A binder for the bacterial ACT domain-containing protein studied here had to cover a site built mainly of β-strands and bordered by loops. Such a surface sets nonpolar side chains beside polar and charged ones, so the chemical problem was to bury the former without stranding the latter.

The target sequence was: MNHFAIVTAFGQDRPGIVAALAEGLFQLGCNIEDTSSVQLRGEFTMMLLVRLPKGMAADQLADRLPPHISSLDLTVLCREVPAQAATRTAASDTPTYMLSVYGADHPGIVAKVARAVSDHHGNITVMNTRVIGSAVKPVYVMVLEIKLMDGASPEPLKQALDRLKPDLGVDLTFRKIESANL

The starting design, a helical minibinder, was: EDELEELLKEVAENDELAEIVAEIIDYIMKNGDDDDDDIEEIIAEVLKFFLPIFKNRRERSRFIRAIRQ

Predicted structure:
């Protein structure tokens, strides 16, 4: 029986985190199936999908992995996931969109956009923001990767986003994009 | 820089992302000052903003395909 777990590691970014995590998982007999990592302002976060060796549960991995990475001062969490979720190609089964929002910066842009996306079956999988341009004419840019869940049509979400444009004083673009697994 | 040139190539190879990037640049140019130095800086800022987005999508896609082989 194949058992899978998500390993989540986070802490202050420093050289060697990925190597130590990968080496520790290898030494414990795990196979790394998928990864995602983010570095933000000196902090590191990584999620790893691992296949557990026979007879190991996720809570045993949670106990056995920290000694392999103790010098890195990381917090590590392990959560067992169903085999079908571990092997599912979410990008090929779930339509993916990119939403770009740009204009003058206001409080509440993120909250209002995220609520509209959530209310219309969208799951935000990536969000990046930046203020671009001179201090005299700054332009706020937010880009979201959205997976549209439950077989929902994109049109109600597009209409909700269009209604937000005058409320927020922003322009936006909502476009289907190719799945990350193509 | 070399990373920026690689990202320009990646944007050029993905029509959907290229169109999004172009729309953002067009918006910023229409709402900003017209200056040749400003234009190049704005383009660089937009491309650097997309850097983590492109890298994360490309690495995830290649990793998933490798697992499935």
């Amino acid at each position: 029986m194949n058992h899978f777990a998500i390993v989540t590691a986070f802490g202050q970014d420093r050289p060697g985190i990925v190597a130590a995590l990968a080496e520790g998982l290898f030494q414990l007999g795990c196979n790394i199936e998928d990864t995602s990592s983010v570095q933000l302002r000196g902090e590191f976060t990584m999620m790893l999908l691992v296949r557990l060796p026979k007879g190991m549960a996720a809570d045993q991995l949670a106990d056995r992995l920290p000694p392999h990475i103790s010098s890195l001062d990381l917090t590590v969490l392990c959560r067992e996931v169903p085999a079908q979720a571990a092997t599912r190609t979410a990008a090929s089964d779930t339509p993916t969109y990119m939403l770009s929002v740009y204009g003058a910066d206001h409080p509440g842009i993120v909250a209002k956009v995220a609520r509209a996306v959530s209310d219309h079956h969208g799951n935000i999988t990536v969000m990046n923001t930046r203020v671009i341009g001179s201090a005299v004419k700054p332009v706020y840019v937010m880009v979201l990767e959205i997976k549209l869940m439950d077989g929902a049509s994109p049109e109600p979400l597009k209409q909700a986003l269009d209604r937000l444009k005058p409320d927020l004083g922003v322009d936006l673009t909502f476009r289907k994009i190719e799945s990350a697994n193509l | 820089e070399d990373e920026l040139e690689e990202l320009l190539k990646e944007v050029a190879e993905n029509d959907e992302l290229a169109e999004i990037v172009a729309e953002i640049i067009d918006y910023i140019m229409k709402n900003g000052d017209d200056d040749d130095d400003d234009i190049e800086e704005i383009i660089a800022e937009v491309l650097k903003f997309f850097l983590p987005i492109f890298k994360n999508r490309r690495e995830r896609s290649r990793f998933i395909r490798a697992i499935r082989q």

All structures were predicted, and every verdict on binding came from evaluating those models, not from experiment. Each trial modified the best design so far, termed the parent sequence. Residues numbered up to 69 are the binder's, and higher numbers are the target's.

## Trial 1: positions 23 and 67

Substituting E to D at position 23 and I to L at position 67 left predicted binding essentially unchanged. Both substitutions were conservative, and the binder could not be reliably placed on the target with or without them. The starting design remained the parent sequence.

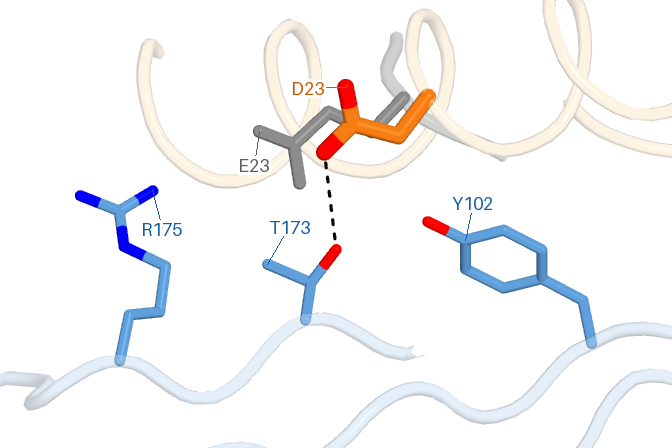
E to D at position 23 near Y102, T173 and R175, with the old side chain gray, the new one orange and target residues blue. The close-ups each come from a single predicted structure, whose polar contacts are dashed; the description keeps to bonds found in a majority of the models.

## Trial 2: positions 20 and 49

I to F at position 20, with F to M at position 49, was predicted to strengthen binding greatly. A defined complex emerged. In helix 2, F20 lay against the target's M98, L99, S100, T173 and R175. In helix 3, M49 covered N128, T129, R130, V141 and V143 and formed a backbone hydrogen bond to N128. Two nonpolar anchors on the strands plausibly fixed the orientation, and both substitutions were kept.

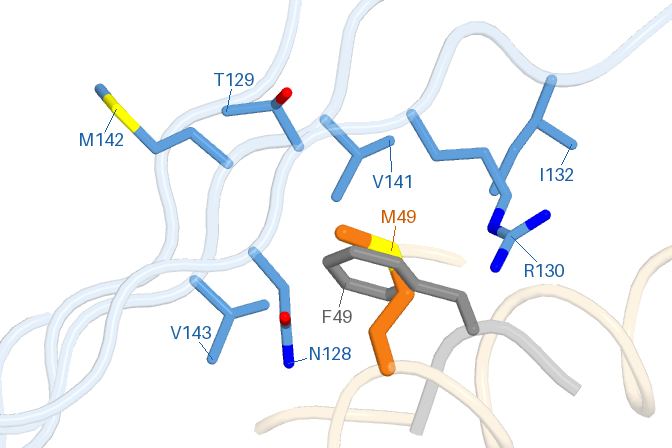
F to M at position 49, with target residues N128, R130, V141 and V143.

## Trial 3: positions 20, 28, 49 and 57

The combination of F to H at position 20, I to V at 28, M to F at 49 and R to V at 57 had a negative predicted effect. The binder shifted. H20 hydrogen-bonded to the target's S100 and M98 backbone but left R175, V28 lost I132, and V57 lacked the arginine's bond to the E178 backbone. F49 retained the methionine's packing partners. The new polar bonds may have repaid the lost contacts poorly, and the parent sequence stood.

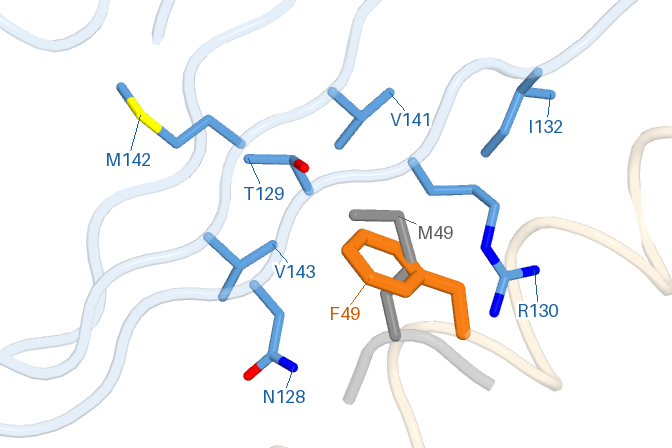
M to F at position 49, with target residues N128, R130, V141 and V143.

## Trial 4: positions 2, 6, 49 and 57

D to P at position 2, E to R at 6, M to F at 49 and R to F at 57 were together predicted to strengthen binding. Positions 2 and 6, in helix 1, made no lasting target contact. F49 gave up the backbone bond to N128 but reached I132, while F57 traded its bond to E178 for packing across T96, E145, I177, E178 and S179. Broader aromatic coverage was a likely explanation, and all four were carried forward. Since F49 restored the starting residue, F20 had probably mattered more than M49 in trial 2.

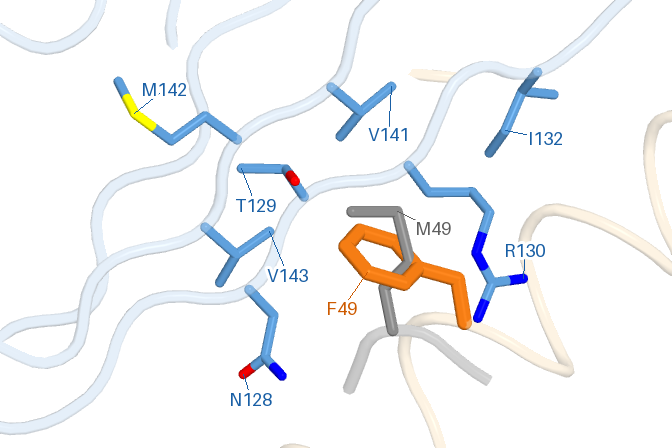
M to F at position 49, with target residues R130, I132, V141 and V143.

## Trial 5: positions 28, 36 and 57

Predicted binding weakened sharply with I to R at position 28, D to S at 36 and F to L at 57, and the variant was discarded. It had no reliable docking arrangement. Arginine put a charge where I28 had met the target's nonpolar V139, and leucine offered less surface than F57, so either could have contributed. Loop position 36 had lacked a stable contact.

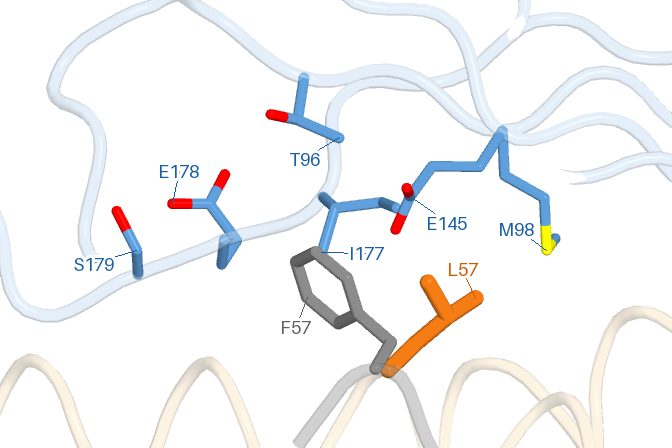
F to L at position 57, with target residues T96, E145 and I177.

## Trial 6: positions 24 and 50

For I to Y at position 24 with F to S at position 50, the predicted effect was strongly negative. The models no longer settled on a complex. I24 had rested on the target's Y102 and V141, and F50 on S100 and V143. Tyrosine may have crowded the first patch while serine left the second uncovered. Neither was retained.

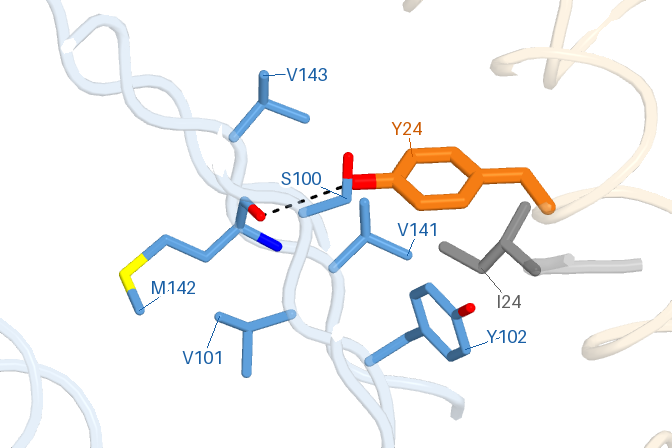
I to Y at position 24, with target residues Y102 and V141.

## Trial 7: positions 28, 53 and 60

I to S at position 28, I to H at 53 and R to P at 60 were predicted to weaken binding greatly. The binder moved, S28 only grazed the target's V139, and the salt bridge from R60 to E145 vanished. Proline may also have distorted helix 3. H53 kept the isoleucine's packing and added hydrogen bonds to N128 and E145, but this did not rescue the variant, which was dropped.

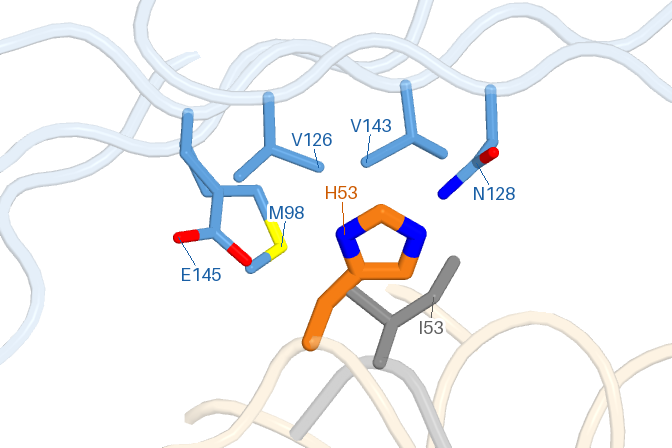
I to H at position 53, with target residues M98, N128, V143 and E145.

## Trial 8: positions 24 and 49

Pairing I to F at position 24 with F to H at position 49 weakened predicted binding. F24 still met the target's Y102 and V141, but H49 kept only R130 from the phenylalanine's broad footprint. The binder shifted, drawing F20 away from M98. Polar histidine probably suited the patch formed by I132, V141 and V143 poorly, and the parent sequence was unchanged.

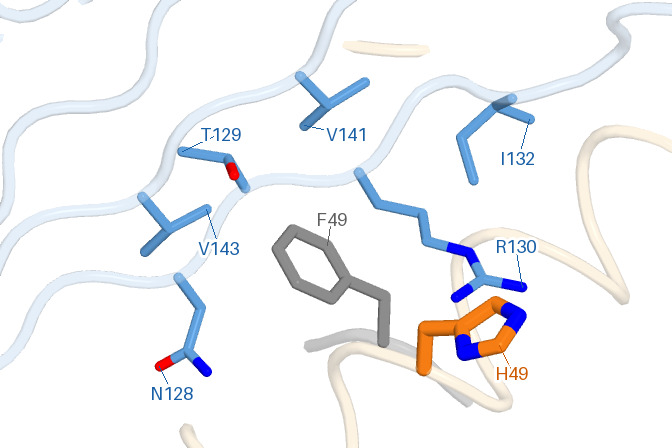
F to H at position 49, with target residues R130, I132, V141 and V143.

## Trial 9: positions 24 and 42

The predicted effect of I to T at position 24 and I to M at position 42 was positive, and both entered the parent sequence. T24 kept the target's V141 but lost Y102, and M42, like its predecessor, only brushed I132. These contacts did not explain the gain. A smaller residue at 24 may have let the binder resettle, since I28 reached I132 and D33 hydrogen-bonded to S134, although other hydrogen bonds were lost.

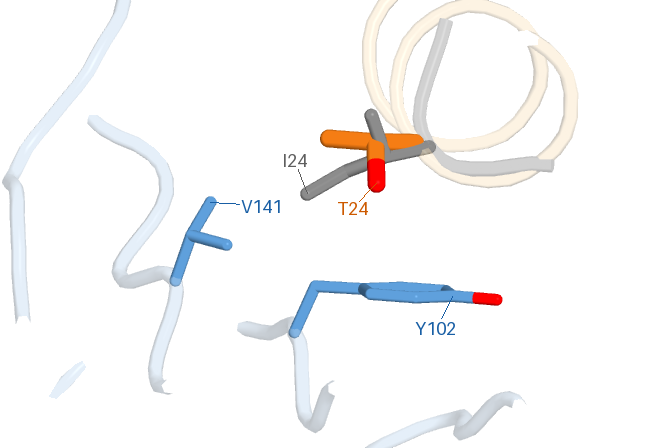
I to T at position 24, with target residues Y102 and V141.

## Trial 10: positions 19 and 64

E to P at position 19 and I to A at position 64 had a neutral predicted effect and were not adopted. P19 still touched the target's R175 but could not form the salt bridge, and A64 lost marginal contacts with T89 and S92. These interactions seemed dispensable, or were offset by a regained bond from the binder's E16 to the E178 backbone.

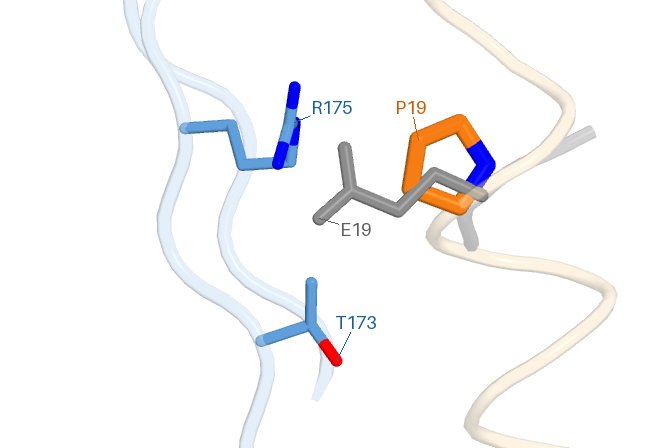
E to P at position 19, with target residues T173 and R175.

## Trial 11: positions 27, 32, 42 and 60

Y to S at position 27, G to D at 32, M to L at 42 and R to H at 60 produced a large loss of predicted binding. No dependable complex remained, and the set was rejected. Serine could hardly replace a ring spanning the target's Y102, G103, V139 and D171, while the shorter, mostly neutral histidine was ill suited to pairing with E145. Positions 32 and 42 had made only glancing contacts, making them less obvious causes.

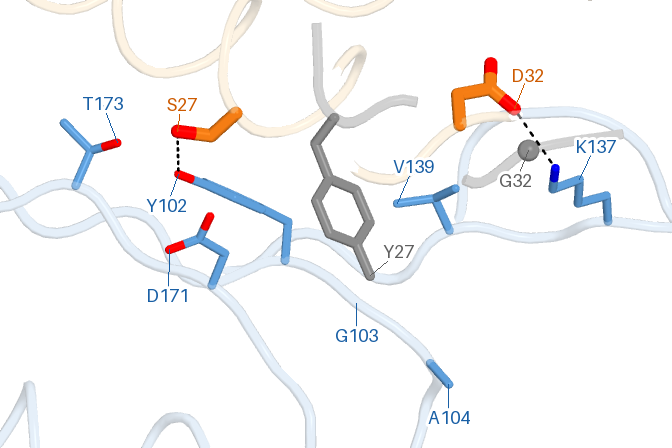
Y to S at position 27 and G to D at 32, with target residues Y102, G103, K137, V139 and D171.

## Trial 12: positions 23, 32 and 63

Binding was predicted to strengthen with E to D at position 23, G to V at 32 and F to K at 63, and all three were kept. The shorter D23 hydrogen-bonded to the target's T173, which glutamate had scarcely reached. V32 merely brushed K137, and K63 stayed off the interface. M42 settled onto I132 and G133, while T24 left V141. The aspartate had made no difference in trial 1, so any benefit from it presumably required an already docked binder.

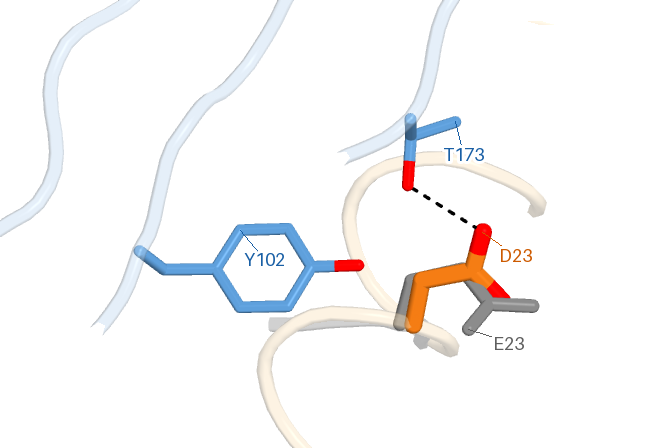
E to D at position 23, with target residues Y102 and T173.

## Trial 13: positions 16, 20, 46 and 61

With E to R at position 16, F to W at 20, V to L at 46 and S to V at 61, the predicted effect was negative. R16 touched the target's L182 but lost the hydrogen bonds to E178 and N181. W20 met only M98 and I177, suggesting that the larger ring did not fit the phenylalanine's place. L46 added V141, and V61 sat closer against S179 and L182, apparently without compensating. The parent sequence was retained.

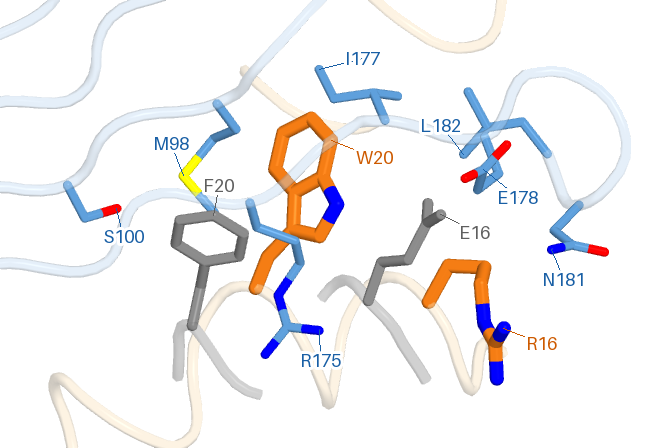
F to W at position 20 and E to R at 16, with target residues M98, S100, I177, E178 and N181.

## Trial 14: positions 64 and 68

I to A at position 64 and R to H at position 68 made no appreciable difference to predicted binding and were not kept. A64 touched the target's A91, while H68 lost the hydrogen bond to S92 and only skimmed T89. As in trial 10, contacts with this loop appeared to matter little.

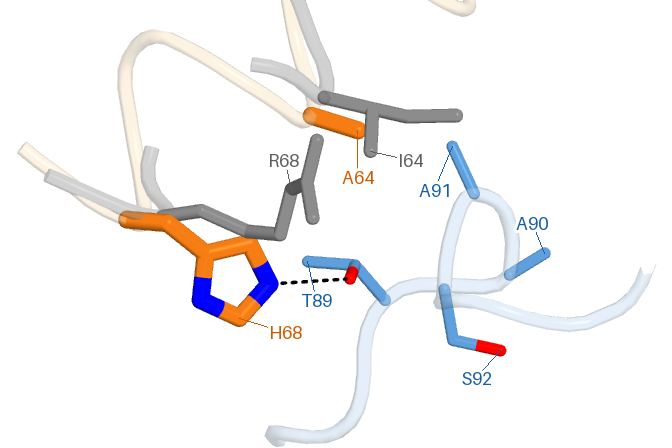
R to H at position 68 and I to A at 64, with target residues T89, A91 and S92.

## Trial 15: positions 45, 50 and 61

E to L at position 45, F to W at 50 and S to Y at 61 were predicted to weaken binding severely. L45 lost the hydrogen bond to the target's G133 backbone, and W50 lost V141. F20 also withdrew from L99, S100 and T173, perhaps displaced by the bulkier tryptophan. Y61 gained a hydrogen bond to S179, yet the variant was set aside.

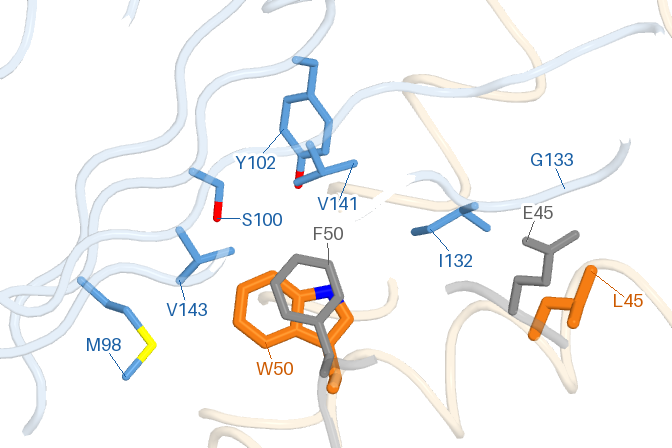
F to W at position 50 and E to L at 45, with target residues S100, G133, V141 and V143.

## What the predictions favored

The best design came from trial 12. It formed a well-defined modelled interface and was predicted to bind far more strongly than the starting design.

Its sequence was: EPELERLLKEVAENDELAEFVADTIDYIMKNVDDDDDDIEEMIAEVLKFFLPIFKNFRERSRKIRAIRQ

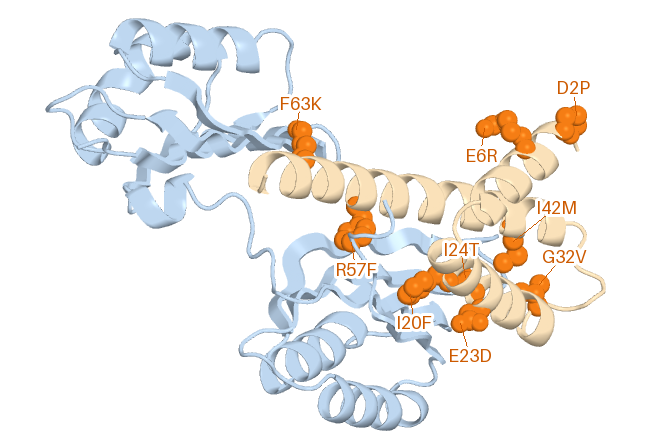
The final complex, with the target pale blue, the binder pale orange and side chains differing from the start as orange spheres.

Because substitutions were always grouped, individual preferences remained inferences. The predictions favored a nonpolar face on helices 2 and 3, with phenylalanine at binder positions 20, 49, 50 and 57. F20 covered the target's M98 to S100, F49 and F50 shared V141 and V143, and F57 lay over T96, E145 and I177. Y27 and I28 covered V139, I53 met M98 and V143, and a small residue suited position 24.

Around this core, the models favored hydrogen bonds from the binder's E16 to E178 and N181, D23 to T173 and E45 to G133, along with the salt bridge from R60 to E145. Contacts with the target's loop from T89 to S92 seemed optional. The predictions argued against polar replacements in the nonpolar core, tryptophan at 20 or 50, aromatic bulk at 24 and loss of arginine at 60.